Client: The target is a PadR-like family transcriptional regulator from Ktedonobacterales.

Target sequence: MSHENDQTEQLGEQEAAHTGKKGGVSEARRSNPAYELFVLGELMQGPHHGYKLNEIINRILGPQRQLSWGTLYPLIKRLEQEGLITIFVEQQSEFAQEERRERGQPRRAYTITDAGRERFFELMHQPQGYAYHPELFAVQLSKFNLLTPQERLSVLERYRTYLETFRDHYRKGQLRVKLNPQLNEGERIFVLQLVDYNLHMLNAEIAWFERAIAEIERAE

Starting minibinder sequence: GMTPEERAQRKRELLVIIKKNVDQANDTEINLSKAVYQLDQMIEKAGGDGERKEQLRRAKAAKTRDSKATIARHLAIAARAAAEYKGL

The two are predicted to dock like this:
């Protein structure tokens, strides 16, 4: 297993087939655009091995949302099949000799195609809503070096506006709950705490976006 | 006092009063938030024009003060209606 990509790829294909069959193909199970954006975005900066991509994304996702190879591998294969990435085979004689002496085959590396670059920028500008896809925004932010300042502002303002819509929802609800005489007082207290918790989090997020926008506008 | 039918009717009237005034307070708050954001952007765009910035800051303060007074009036009406409802 450790010596051949066939065993690793075969295991990943079996897990992906089981997961896909078990979860069913529905509109709610469409590809996660954050993972697609991540793979394309890393490859914008040069070729990467598949195992390295998995290590990098897990540092971005954090300890509660570790991505398995069984999830990432089918995505990589799909991107290759769609022509967005391709296998990169670059062997310098020095590297090839060292890998032969270690009795290993070169691990597969991937590089982005022109179609993949176009898809990357399409995903960077696609508004998915911060509250629904926090992983997508994290990946977008990590790739802001590939955007112009104007493009960065556009992404940030769209998310800020979306978050304000959610904040407006909770603000309206807070007053309605506070002044609803039909509510049990014990229930009212904890519903108001839930609303306050959500407003606290949304206010902090909005404040971060406002500071980020101001920093870009000052640099211009 | 009140008959059961009169009590039920008054409760329905109070719920309407509460809803109307809460909605007005919420609408005023949302409009204030939008106005404040726009005024803050205009203040930033005024750059080194200190007189223009001071005019905009005063407009922001006046809008905030007036909106908060309007919100407070609506909330007081709704709170009194809610208290009456609970007493019925």

Consultant: Every structure and outcome here is a computer prediction, not a laboratory measurement.

Client: The first variant is V22->A, in the binder's first helix, where valine rests against the target's L175, R176 and L179. Could it cost the binder some of its grip?

Consultant: Yes, the predicted grip loosens, and the starting design remains the running best. The variant has no reliable placement on the target. Alanine is probably too short to fill the space that valine occupies.

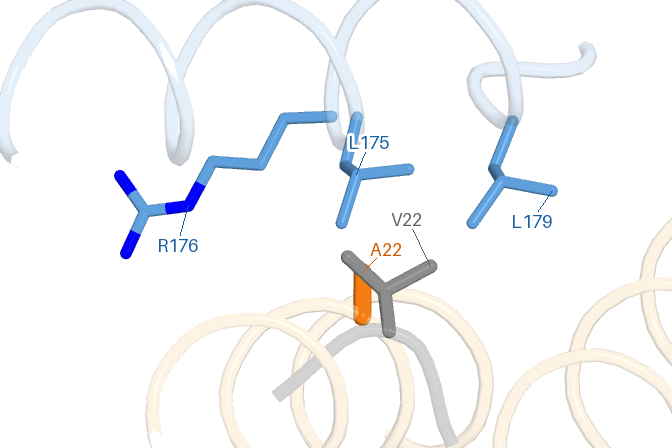
V22->A, with the old side chain in gray, the new one in orange, and target residues L175, R176 and L179 in blue. Only one of the repeated predictions is pictured each time, with dashes for its possible hydrogen bonds; some don't hold up in repeat predictions, and the text doesn't count them.

Client: The binder's E44, further along that helix, has no lasting contact with the target. Does E44->N sacrifice binding strength?

Consultant: No, predicted strength improves, and this becomes the running best. N44 hydrogen bonds to the target's R218. The gain may owe more to removing a negative charge near the target's E217 than to that particular bond.

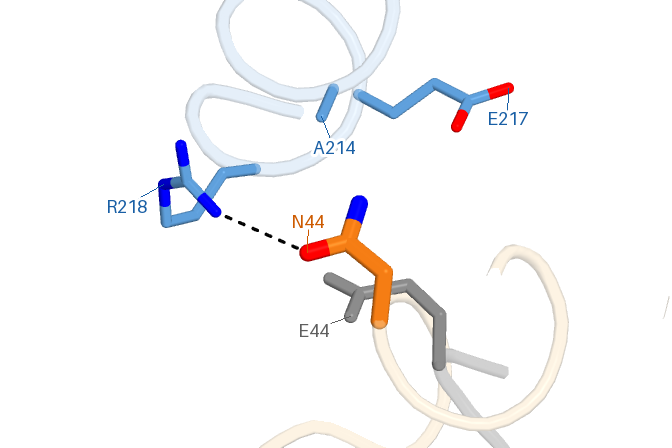
E44->N beside target residues A214, E217 and R218.

Client: The binder's Y37, also in the first helix, now hydrogen bonds to the target's E157 and R160 and lies against R160 and E210. Does Y37->N leave binding unchanged?

Consultant: No, computed binding goes down, so tyrosine stays. N37 makes no consistent contact. Asparagine can form hydrogen bonds too, but it likely lacks the reach and broad surface of the aromatic ring.

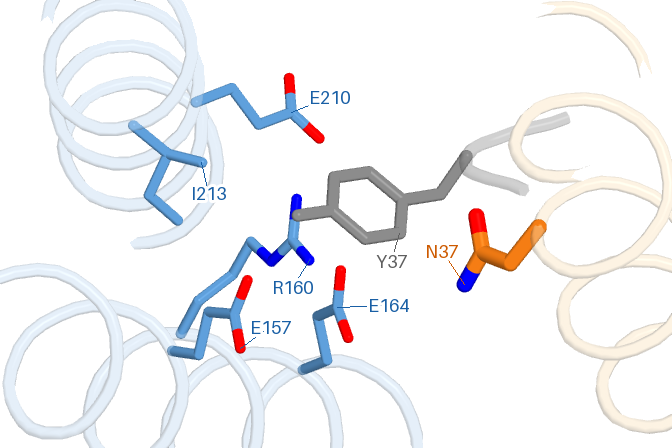
Y37->N with target residues E157, R160, E164, E210 and I213.

Client: Back at the binder's V22, nestled against the target's L175, R176 and L179, does the V22->L variant still hold on as well as the running best?

Consultant: No, it is predicted to hold on far less well, and it is dropped. No dependable bound arrangement emerges. Leucine is hydrophobic like valine, so I suspect its extra length crowds a closely fitted spot.

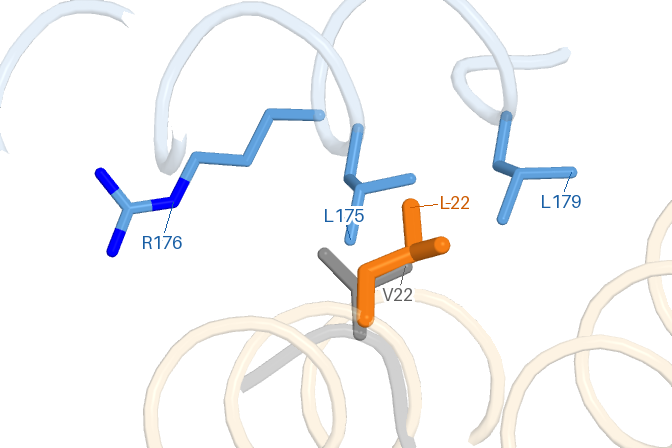
V22->L overlaid on the earlier design's pose, with target residues L175, R176 and L179.

Client: One turn along, the binder's N26 hydrogen bonds to the backbone of the target's K172 and touches K172 and L175. Could N26->M cost some grip?

Consultant: Yes, the modelled grip loosens sharply, so N26 is kept. The variant's position on the target is too uncertain to read contacts from. Methionine cannot replace the amide's bond to the backbone, and its longer chain may also fit poorly.

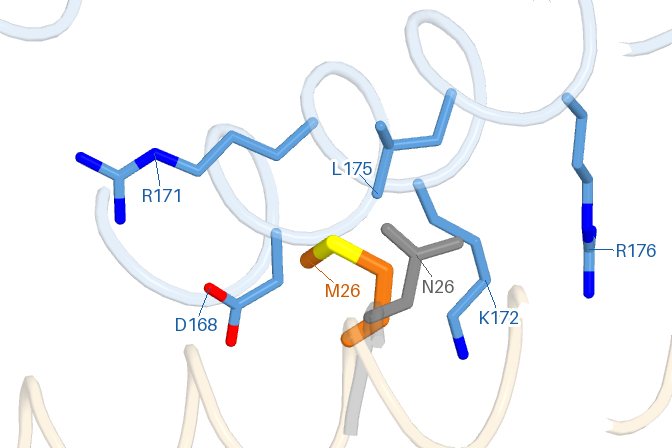
N26->M among target residues D168, R171, K172, L175 and R176.

Client: N44->L replaces the binder asparagine that hydrogen bonds to the target's R218. Does that sacrifice binding strength?

Consultant: No, predicted strength is roughly preserved, though with no gain the running best keeps N44. Leucine settles against the target's A214 and E217 instead. The R218 bond therefore looks replaceable, which fits the idea that shedding glutamate's charge is what helps here.

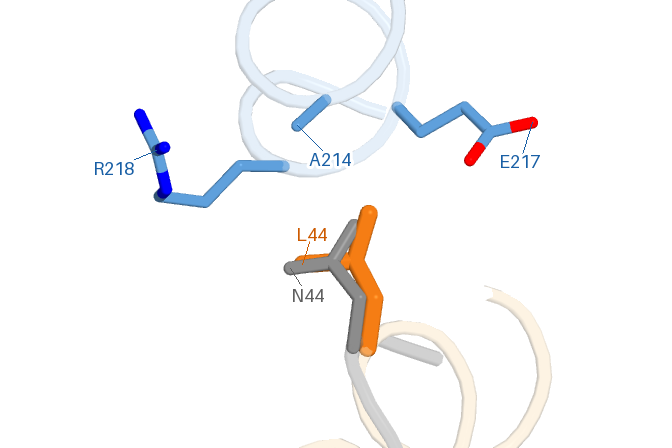
N44->L next to target residues A214, E217 and R218.

Client: V22->M puts a flexible side chain where the binder's valine meets the target's L175, R176 and L179. Does it leave binding unchanged?

Consultant: No, expected binding falls a long way, and valine stays. The variant finds no convincing seat on the target. Flexibility apparently cannot make up for added length in this space.

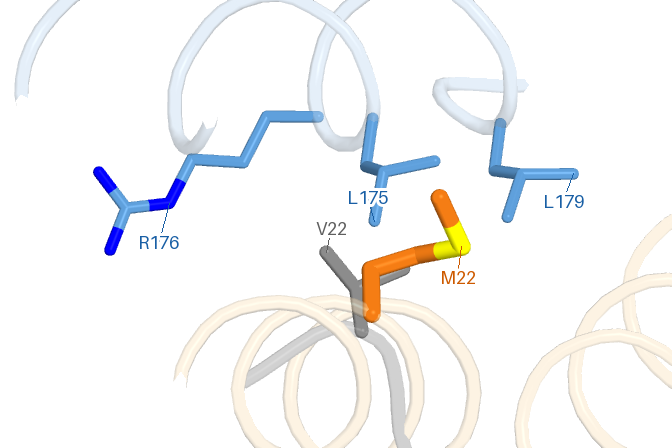
V22->M superimposed on the earlier design's pose, with target residues L175, R176 and L179.

Client: The binder's I30, midway along the first helix, leans on the target's D168 and K172. Does the I30->T variant still hold on as well as before?

Consultant: Yes, about as well in the prediction, so the running best is unchanged. T30 touches D168 and hydrogen bonds to it. Nearby, the binder's E29 comes against the target's R171, while the binder's S33 loses its hydrogen bond to that arginine. These gains and losses may cancel.

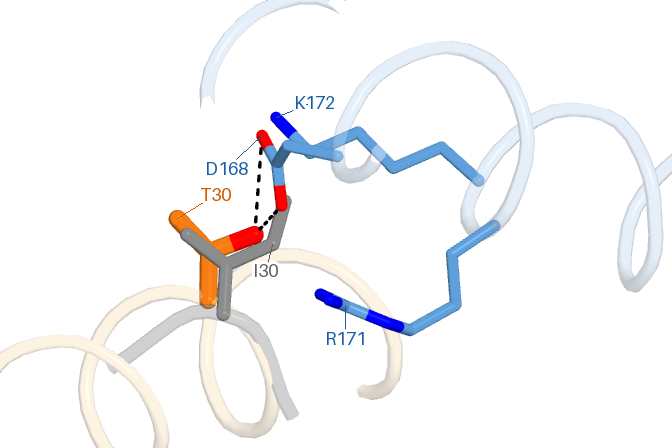
I30->T with target residues D168, R171 and K172.

Client: V22->E brings a negative charge to the binder position that touches the target's L175, R176 and L179. Could it cost some grip?

Consultant: Yes, the predicted grip is far looser, and the substitution is set aside. There is no trustworthy complex to inspect. Glutamate could in principle pair with R176, but it is longer than valine, and burying its charge beside two leucines is probably costly.

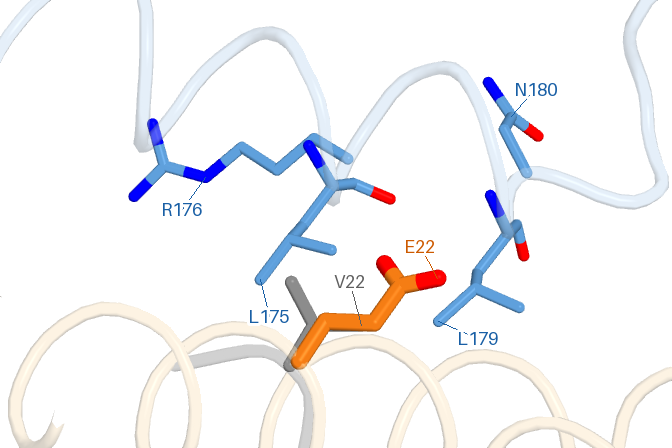
V22->E placed on the earlier design's pose, with target residues L175, R176, L179 and N180.

Client: The binder's Q41, late in the first helix, only grazes the target's E157 and E217. Does Q41->R sacrifice binding strength?

Consultant: No, computed strength improves, and R41 joins N44 in the running best. Arginine forms salt bridges with both glutamates. Its reach and positive charge seem to suit this acidic patch well enough to outweigh a lost hydrogen bond between the binder's Y37 and the target's R160.

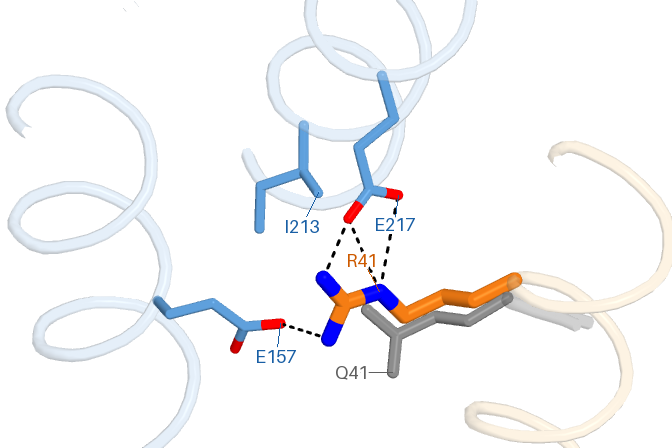
Q41->R with target residues E157, I213 and E217.

Client: The binder's D23 forms a salt bridge with the target's R176 in the starting design, but only brushes it in the running best. Does D23->M leave binding unchanged?

Consultant: Yes, predicted binding is essentially unchanged, and D23 is retained. M23 has no stable partner. The binder's V22 loses touch with R176, and its N26 loses both the bond to the target's K172 backbone and the contact with L175. The contacts do not explain why those losses cost so little.

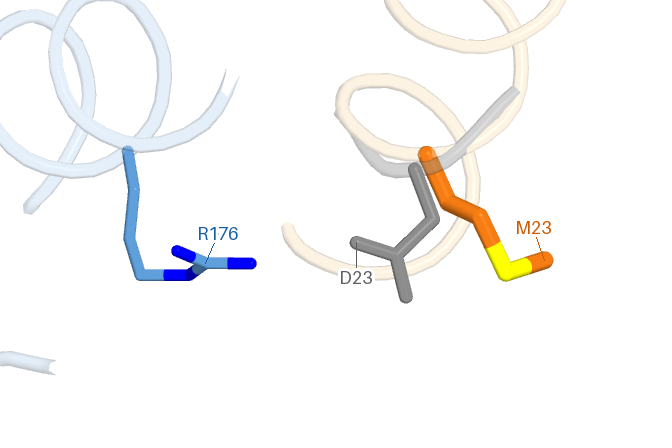
D23->M beside target residue R176.

Client: I30->S shrinks the binder side chain lying against the target's D168 and K172. Does this variant still hold on as well as before?

Consultant: Yes, and it is predicted to hold even better, so S30 enters the running best. Serine hydrogen bonds to D168, and the binder's S33 keeps its bond to the target's R171. Threonine also bonds to D168 without a gain, so the hydroxyl alone is not the explanation. Serine's smaller size may help, although only the serine variant has R41 alongside it.

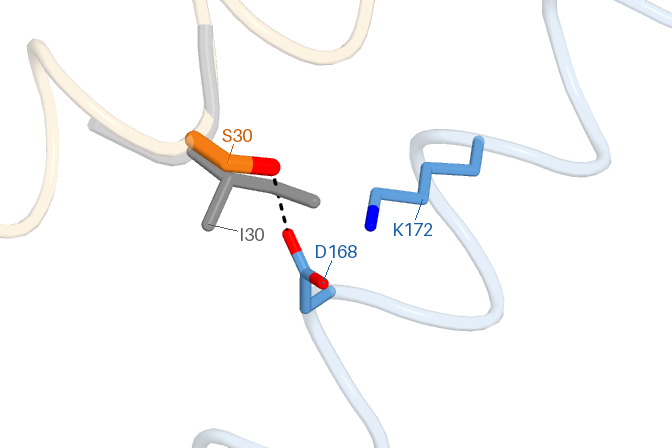
I30->S with target residues D168 and K172.

Client: The binder's N44 now sits against the target's A214 and hydrogen bonds to its backbone. Could N44->H cost some grip?

Consultant: Yes, the modelled grip loosens, so asparagine stays. Histidine still touches A214 but loses the backbone bond. Since leucine manages without a hydrogen bond in an earlier design, the rigid ring may also be an awkward fit.

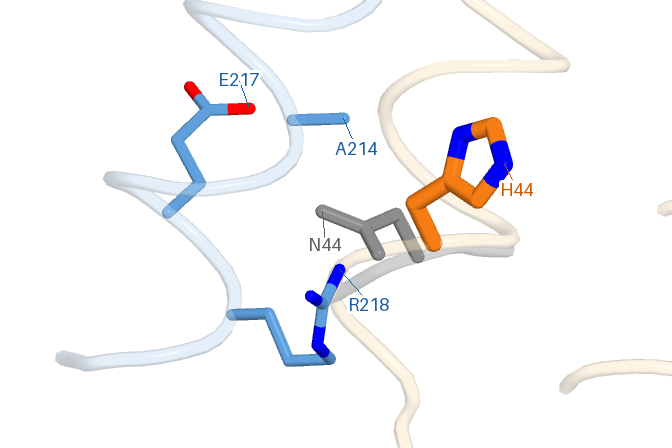
N44->H near target residues A214, E217 and R218.

Client: In the binder's second helix, Y85 rests on the target's loop residues P181 and Q182. Does Y85->D sacrifice binding strength?

Consultant: Yes, a great deal of predicted strength is lost, and Y85 is kept. The variant cannot be placed on the target with any certainty. Aromatic rings often stack well on proline, and a short, charged aspartate presumably cannot cover the loop in that way.

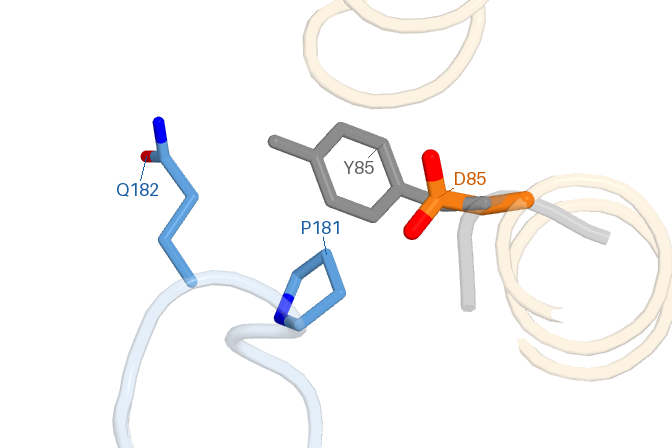
Y85->D overlaid on the earlier design's pose, with target residues P181 and Q182.

Client: Y37->A removes the binder tyrosine that hydrogen bonds to the target's E157 and lies against R160 and E210. Does it leave binding unchanged?

Consultant: No, computed binding drops steeply, so the running best stands. A37 makes no sustained contact. The binder's R41 also loses both salt bridges, and its N44 loses the bond to the target's A214 backbone. That suggests tyrosine holds this whole end of the helix in place.

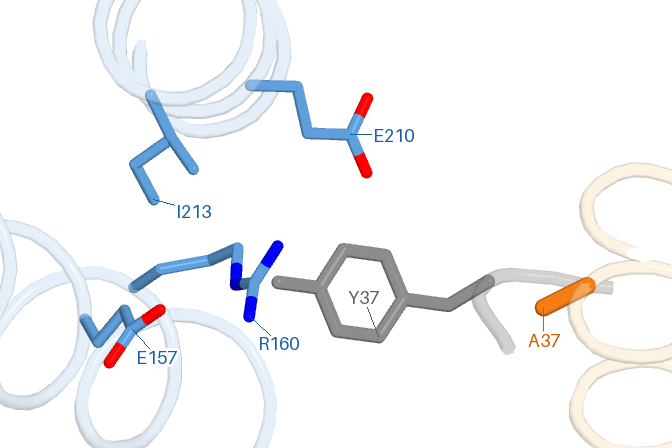
Y37->A with target residues E157, R160, E210 and I213.

Client: Which design is best overall?

Consultant: The one carrying I30->S, Q41->R and E44->N. It is predicted to bind far better than the start, with a confidently modelled interface.

Its sequence: GMTPEERAQRKRELLVIIKKNVDQANDTESNLSKAVYQLDRMINKAGGDGERKEQLRRAKAAKTRDSKATIARHLAIAARAAAEYKGL

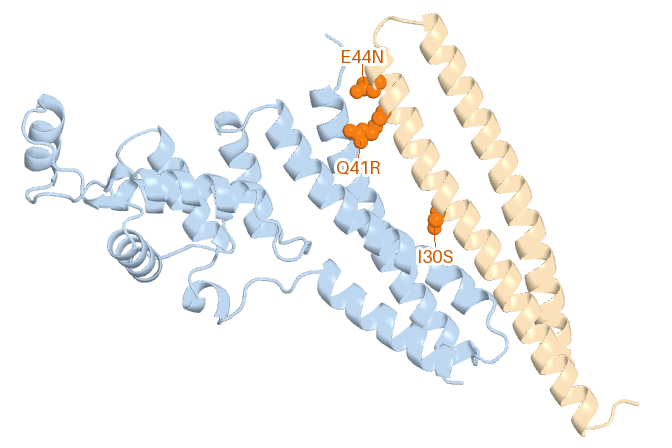
The whole final complex, with the target in pale blue, the binder in pale orange, and the substituted side chains S30, R41 and N44 as orange spheres.

Client: So what does this target want from a binder?

Consultant: The predictions favor a long helix with close nonpolar packing at one end and polar pairing toward the other. At the nonpolar end, the binder's V22 fits against the target's L175, R176 and L179, while the aromatic Y85 from the second helix covers the target's P181 and Q182. The binder's L15, I18 and L75 also touch this region, though no variant tests them.

In the middle, they favor compact hydrogen bonding side chains: N26 for the target's K172 backbone and S30 for its D168. At the far end, they favor tyrosine at binder position 37 as an apparent anchor, a long positive side chain at 41 to bridge the target's E157 and E217, and asparagine at 44, where leucine does about as well in an earlier design.

They count against shrinking V22 and, more strongly, against lengthening it, with or without a charge. The other binder residues to avoid are methionine at 26, short side chains at 37, glutamate or histidine at 44, and aspartate at 85.